# Shaping a minibinder for holo-[acyl-carrier-protein] synthase

The target is holo-[acyl-carrier-protein] synthase from Lachnoclostridium phytofermentans, an enzyme that attaches the phosphopantetheine arm to acyl carrier protein. The site is mostly helices and loops, with hydrophobic side chains set among charged ones.

Target sequence: MIFGIGTDMIEINRVVKACERKTFLTKIYTEQEQKLLLSDIRKAASNFAVKEAVVKMFGTGFRAIAPNEIEVLRDNLGKPYVNLYGNAEILAKEHNVERIHVSITNTKELVSAYVIGEIIRE

Starting minibinder, 69 residues: RNENGLTAAEQRAENMRPLARAKRRFLEAAAAGDHDRMTSTFFDFLLDAPSDETVLQFMEFVADWYRRQ

Folding the sequences together gives this model.
Amino acid sequence: MIFGIGTDMIEINRVVKACERKTFLTKIYTEQEQKLLLSDIRKAASNFAVKEAVVKMFGTGFRAIAPNEIEVLRDNLGKPYVNLYGNAEILAKEHNVERIHVSITNTKELVSAYVIGEIIRE
Amino acid sequence: RNENGLTAAEQRAENMRPLARAKRRFLEAAAAGDHDRMTSTFFDFLLDAPSDETVLQFMEFVADWYRRQ
Repeated sequence: MIFGIGTDMIEINRVVKACERKTFLTKIYTEQEQKLLLSDIRKAASNFAVKEAVVKMFGTGFRAIAPNEIEVLRDNLGKPYVNLYGNAEILAKEHNVERIHVSITNTKELVSAYVIGEIIRE
Repeated sequence: RNENGLTAAEQRAENMRPLARAKRRFLEAAAAGDHDRMTSTFFDFLLDAPSDETVLQFMEFVADWYRRQ
């Protein structure tokens, strides 16, 4: 059963430029995300858009969730996936959201993220 | 405290124009319910912020605003 959907679109170069600020980089991204960004800084924009989309899916904004509680990584096939920590994890459990599906697409200048939260019944 | 809820020292610190301007623009976007403009205001400040300390101050301001909602 679908709990909710979230989407976000952001200019890639705005996020890449923000990553020049150490404070932004370390407060928004986990250490594993920061390692990912060493090989491809443009993924900062993709990951930020996913974080925004997840927050929109819950409908809470960032009032209870820090951005680094939503970790966005890539699997061996390059497919994006999300790990939740802290208050983000608690919120997902409260709503029985057991899967989060992620899709990312981009042009040279813009990235869009789409997120679906799924409640899984046995 | 003055009518903005600031001490004299806080008012002098807010006279740092880039940070004070960013806070004002963020609050204006928030009052309008314009989440895209809130995001845009955030990244605009990070582009031109005078130092990492002011980036930290602005990010803490934004986080604090969200907690009060």

Every structure and outcome here is computed, and none is measured. Each trial makes one mutation in the parent sequence, meaning the best design so far.

## Trial 1: F43I

Q: Binder F43, in helix 2, rests against target I10, R14, V15, A18, F24 and F48. What happens with F43I?

A: The variant ranks lower, and F43 stays. The binder shifts, placing I43 against target F48, E52 and F62, and binder S40 loses its hydrogen bonds to target R14. Isoleucine, which branches next to the backbone, may fit the ring's space poorly.

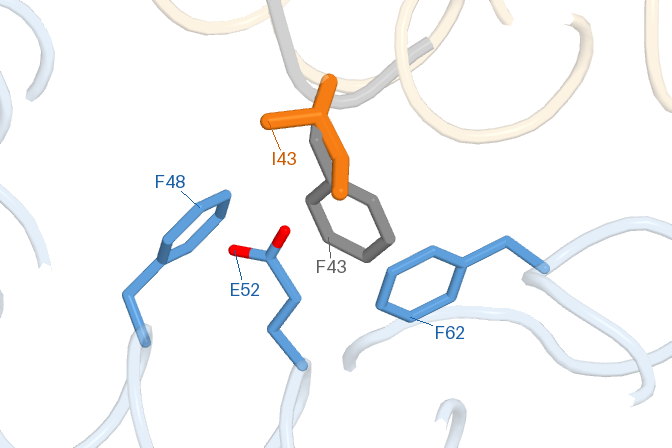
F43I near target F48, E52 and F62, with the old binder laid onto the new pose, the old side chain gray, the new one orange and target residues blue. The close-ups each come from a single predicted structure, whose polar contacts are dashed; the discussion ignores those that don't recur across predictions.

## Trial 2: D36W

Q: Binder D36, in helix 2, only grazes target K56. How does the much bulkier D36W fare?

A: It is expected to reduce affinity and is dropped. W36 finds no lasting partner, and the backbone hydrogen bond between binder S40 and target R14 disappears. The ring seems to add bulk without useful packing.

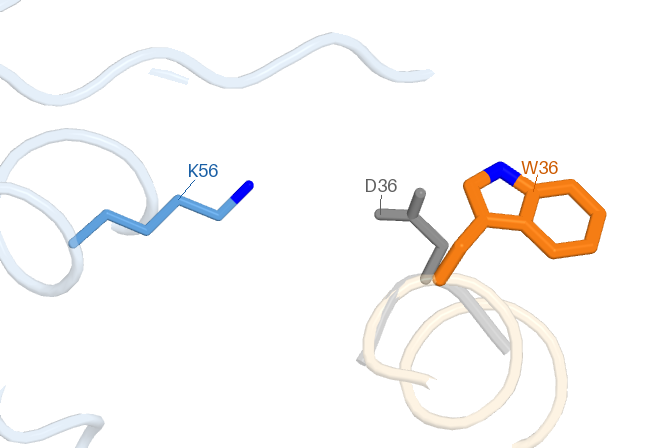
D36W beside target K56.

## Trial 3: V55A

Q: The binder's V55, in helix 3, lies against target R21 and T23. What does trimming it with V55A do?

A: The design scores far below the parent sequence, so valine remains. No reliable pose emerges. Alanine is probably too small to support helix 3 against the target.

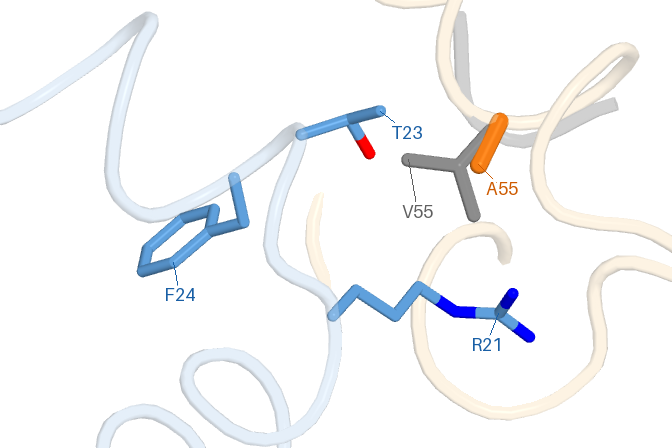
Binder V55A with target R21, T23 and F24.

## Trial 4: A49S

Q: Binder A49, in the loop between helices 2 and 3, makes a backbone hydrogen bond to target R21. What follows when A49S adds a hydroxyl?

A: The predicted effect is negative, and alanine is retained. The binder's placement becomes uncertain. Serine could form the same backbone bond, so the cause may be a change in the loop's preferred shape.

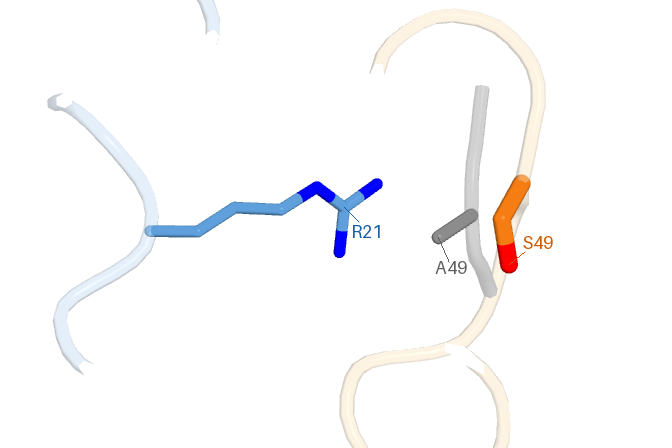
A49S next to target R21.

## Trial 5: D44E

Q: Binder D44, in helix 2, forms a salt bridge with target R14. D44E keeps the charge and adds a methylene. How does it compare?

A: It is expected to be a far weaker binder and is discarded. The complex has no dependable pose. With charge unchanged, the extra length or flexibility is the likely difficulty.

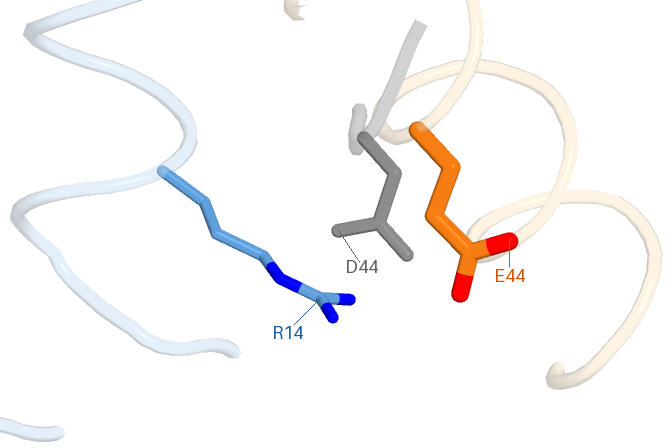
D44E with target R14.

## Trial 6: F43D

Q: F43D puts a carboxylate where the binder's ring meets target I10, R14, V15, A18, F24 and F48. Where does it rank?

A: It ranks lower, leaving the parent sequence unchanged. In a shifted pose, D43 touches target F48 and E52, while binder F42 leaves target F24. Lost hydrophobic packing and the like charge of target E52 probably both contribute.

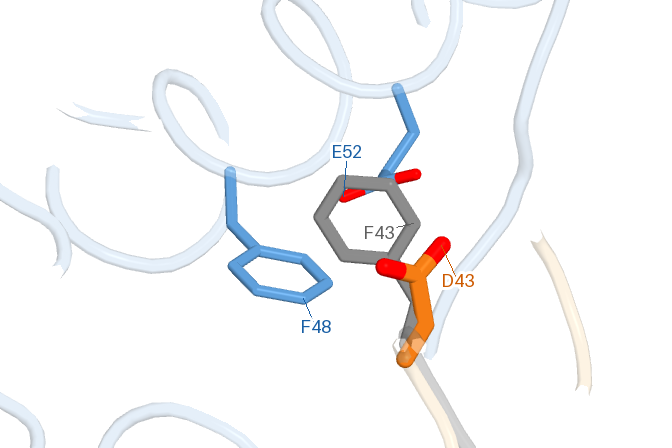
F43D near target F48 and E52, with the old binder laid onto the new pose.

## Trial 7: L47I

Q: Binder L47, late in helix 2, touches target K17. What comes of moving its branch point with L47I?

A: The mutation is expected to enhance affinity and joins the parent sequence. I47 keeps target K17, adds packing with target R14 and makes a backbone hydrogen bond to target R21. Binder H35 also gains a hydrogen bond to target E52. The new shape may seat helix 2 more snugly.

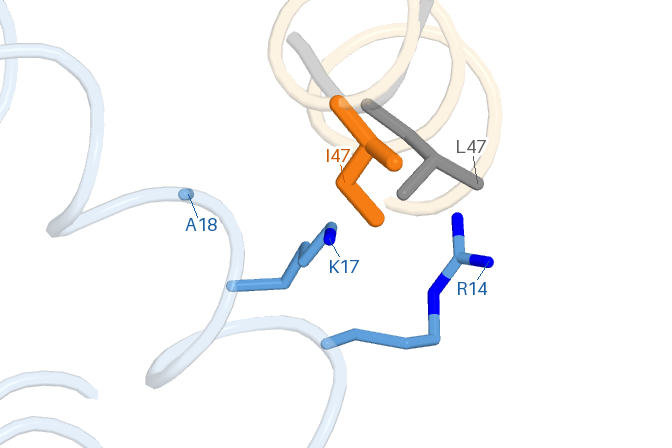
L47I among target R14, K17 and A18.

## Trial 8: A22V

Q: Binder A22, in helix 1, has no consistent contact with the target. Does A22V matter?

A: The predicted effect is strongly negative, so A22 stays. V22 has no consistent contact either, yet binder H35 loses its bond to target E52, and binder S40 its backbone bond to target R14. Valine may disturb the binder's own packing, though the contacts cannot establish that.

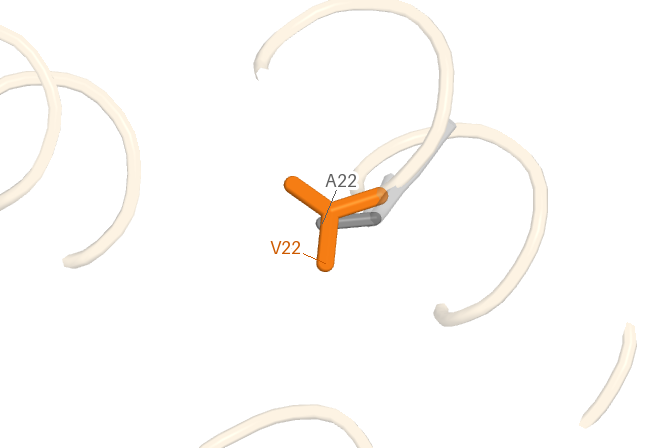
A22V, with no target residue near enough to draw.

## Trial 9: F43V

Q: Binder F43 still meets target I10, R14, V15, A18, F24 and F48. What is the effect of F43V, a smaller hydrophobic replacement?

A: It ranks far lower and is set aside. No trustworthy pose is found. Valine branches like isoleucine but is shorter, so it plausibly fills this space even less well.

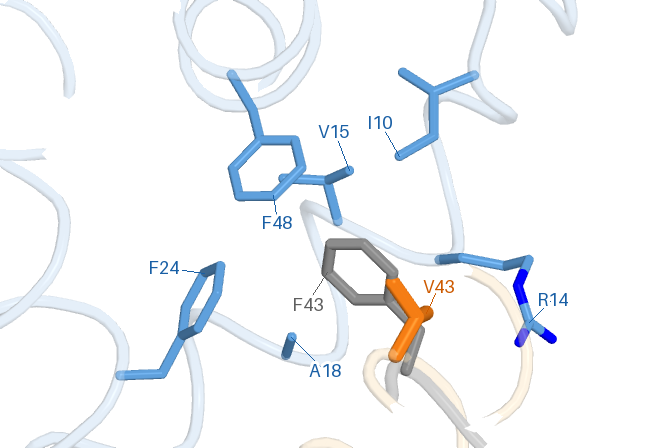
F43V laid onto the earlier pose, with target I10, R14, V15, A18, F24 and F48.

## Trial 10: F43L

Q: F43L offers that same target patch a leucine in place of the binder's ring. How does it score?

A: It scores about level with the parent sequence, which keeps F43. L43 holds target I10, F24 and F48, while binder T39 reaches target F48 and binder Q69 reaches target F62. Leucine and phenylalanine both branch farther out than isoleucine or valine, suggesting that hydrophobic shape matters more here than aromaticity.

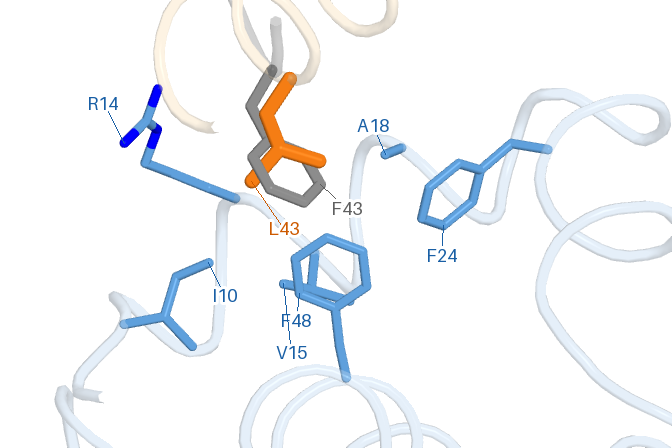
F43L with target I10, R14, V15, A18, F24 and F48.

## Trial 11: T39F

Q: Binder T39, in helix 2, brushes target I10 and E52. What does T39F bring?

A: Predicted affinity is essentially unchanged, and T39 remains. The pose moves, setting F39 against target V55, K56, G59 and F62. Other contacts are traded: binder F42 exchanges target F24 for P67, and binder H35 loses its bond to target E52. Gains and losses appear to cancel.

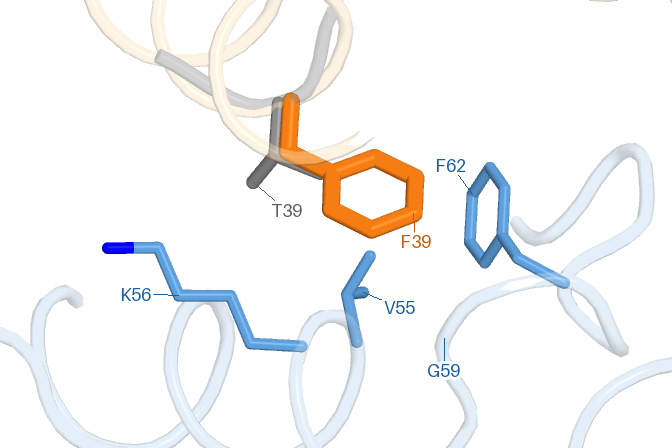
T39F near target V55, K56, G59 and F62, with the old binder laid onto the new pose.

## Trial 12: D52Y

Q: Binder D52, in helix 3, has a salt bridge to target R21. What if D52Y replaces the acid with an aromatic ring?

A: The variant is expected to be a much weaker binder and is not kept. It cannot be placed with confidence. A small acidic residue probably suits this basic edge of the site better than a bulky neutral one.

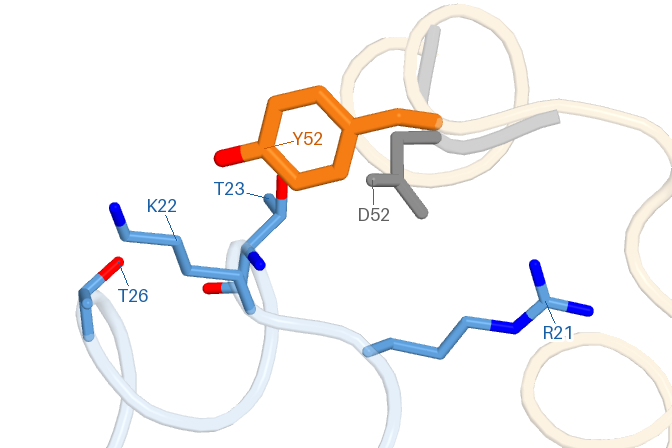
D52Y laid onto the earlier pose, with target R21, K22, T23 and T26.

## Trial 13: R67F

Q: Binder R67, near the end of helix 3, makes only glancing contact with target R63. How does R67F do?

A: It scores far below the parent sequence, and arginine stays. The prediction settles on no convincing pose. So faint a contact does not explain so large a drop; an exposed phenylalanine may suit the binder's own surface poorly.

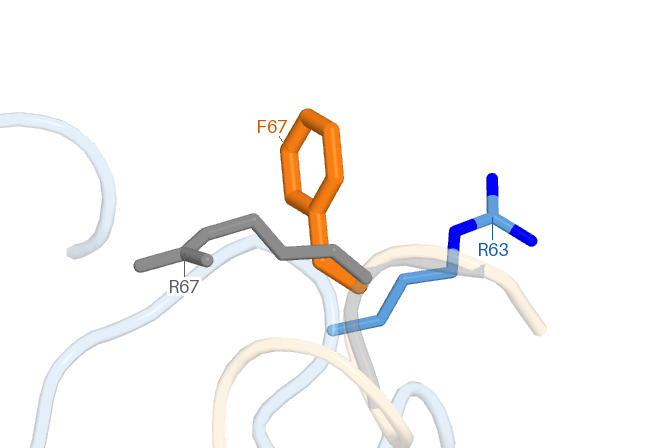
R67F laid onto the earlier pose, beside target R63.

## Trial 14: D44N

Q: D44N swaps binder D44, the salt-bridge partner of target R14, for a neutral amide of similar size. What is the result?

A: The design ranks higher, and D44N is carried forward with L47I. N44 hardly contacts target R14, and the pose shifts. Binder T39 now meets target V55 and K56, binder F42 moves from target F24 to P67, and binder H35 and S40 each lose a hydrogen bond. A short, neutral side chain may free helix 2 to settle differently, which the longer, charged glutamate would not offer.

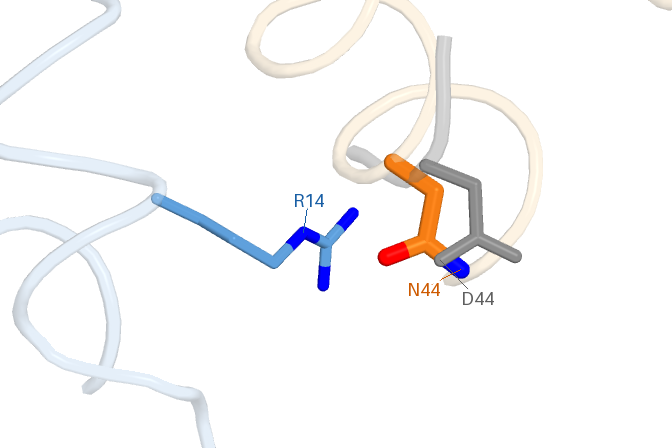
D44N near target R14, with the old binder laid onto the new pose.

## Trial 15: V55F

Q: In the current pose, the binder's V55 leans on target T23. What does V55F change?

A: It is expected to be a stronger binder and becomes the parent sequence. F55 keeps target T23 and extends to F24, K27 and I28. The ring appears to fill a largely hydrophobic patch beyond valine's reach, consistent with alanine's poor showing.

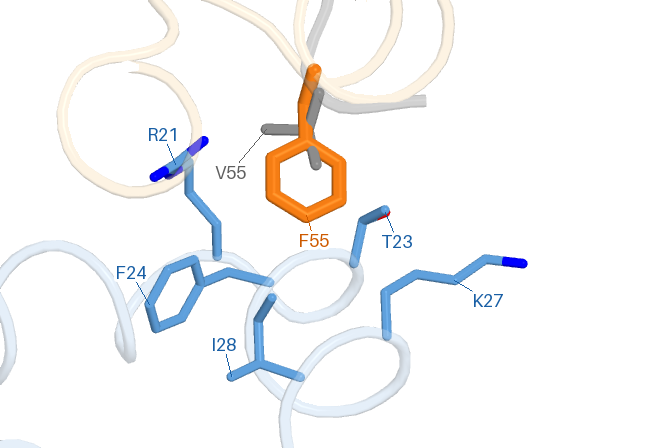
Binder V55F with target R21, T23, F24, K27 and I28.

## Trial 16: L46W

Q: Binder L46, in helix 2, contributes a backbone hydrogen bond to target R21. What happens when L46W enlarges the side chain?

A: The predicted effect is negative, so leucine remains. W46 keeps the bond and reaches target P67, but binder F42 and F43 both lose that proline. Tryptophan may displace better-fitting neighbours, a cost apparently not repaid by new hydrogen bonds from binder S40 to target E52 and K56.

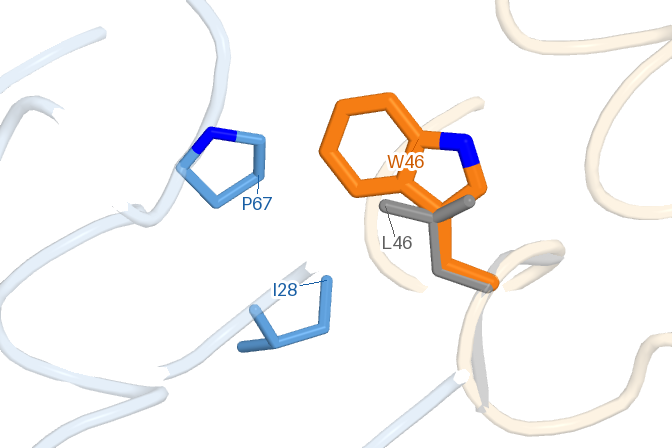
L46W with target I28 and P67.

## Trial 17: T41I

Q: Binder T41 lies in helix 2 without a persistent target contact. Where does T41I rank?

A: It ranks about the same and is not adopted. I41 likewise has no regular partner, probably explaining the tolerance. Hydrogen bonds appear from binder S40 to target E52 and from binder N44 to target R14, without evident benefit.

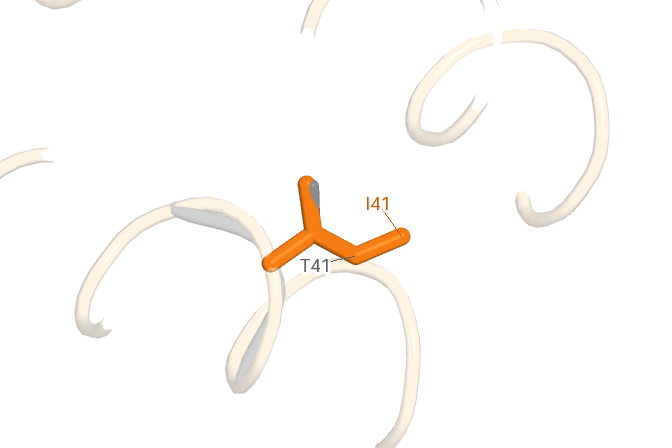
T41I, with no target residue close enough to show.

## What this target wants from a binder

The best design overall is L47I/D44N/V55F. It ranks far higher than the start, and its interface is predicted with confidence.

Final sequence: RNENGLTAAEQRAENMRPLARAKRRFLEAAAAGDHDRMTSTFFNFLIDAPSDETFLQFMEFVADWYRRQ

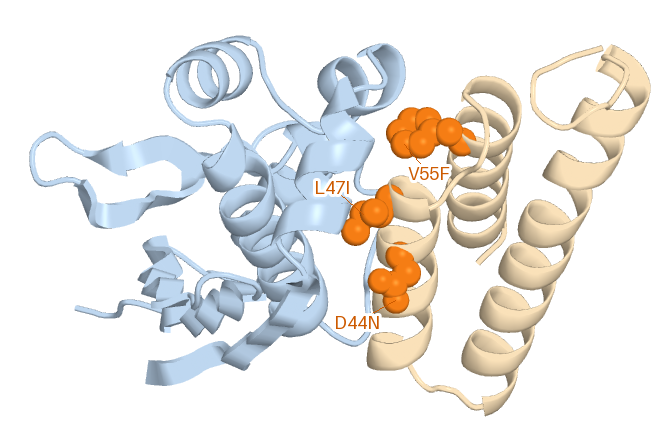
The final complex, with the target pale blue, the binder pale orange and the side chains of L47I/D44N/V55F as orange spheres.

The predictions favor a hydrophobic core on binder helices 2 and 3. Position 43 suits phenylalanine, which finally lies against target F48, K51, E52, V55 and P67; leucine does about as well in the earlier pose. Position 47 favors isoleucine, covering target I10, R14, V15 and F48. Position 55 favors a large ring spanning target T23, F24, K27 and I28. Binder L56, M59 and Y66 extend the interface but are untested.

Around this core, the predictions favor short polar side chains: asparagine at binder position 44 and aspartate at 52, which ends up hydrogen-bonded to target T23. Target R14 pairs with binder D48, and target R21 makes backbone hydrogen bonds with binder L46, I47 and A49.

In the binder, the predictions disfavor isoleucine, valine or aspartate at 43, glutamate at 44, serine at 49, tyrosine at 52, alanine at 55 and tryptophan at 36 or 46. They also favor keeping A22 and R67, whose tested replacements are costly although these residues have little or no contact with the target. Added bulk is favored where it extends packing without sacrificing contacts elsewhere.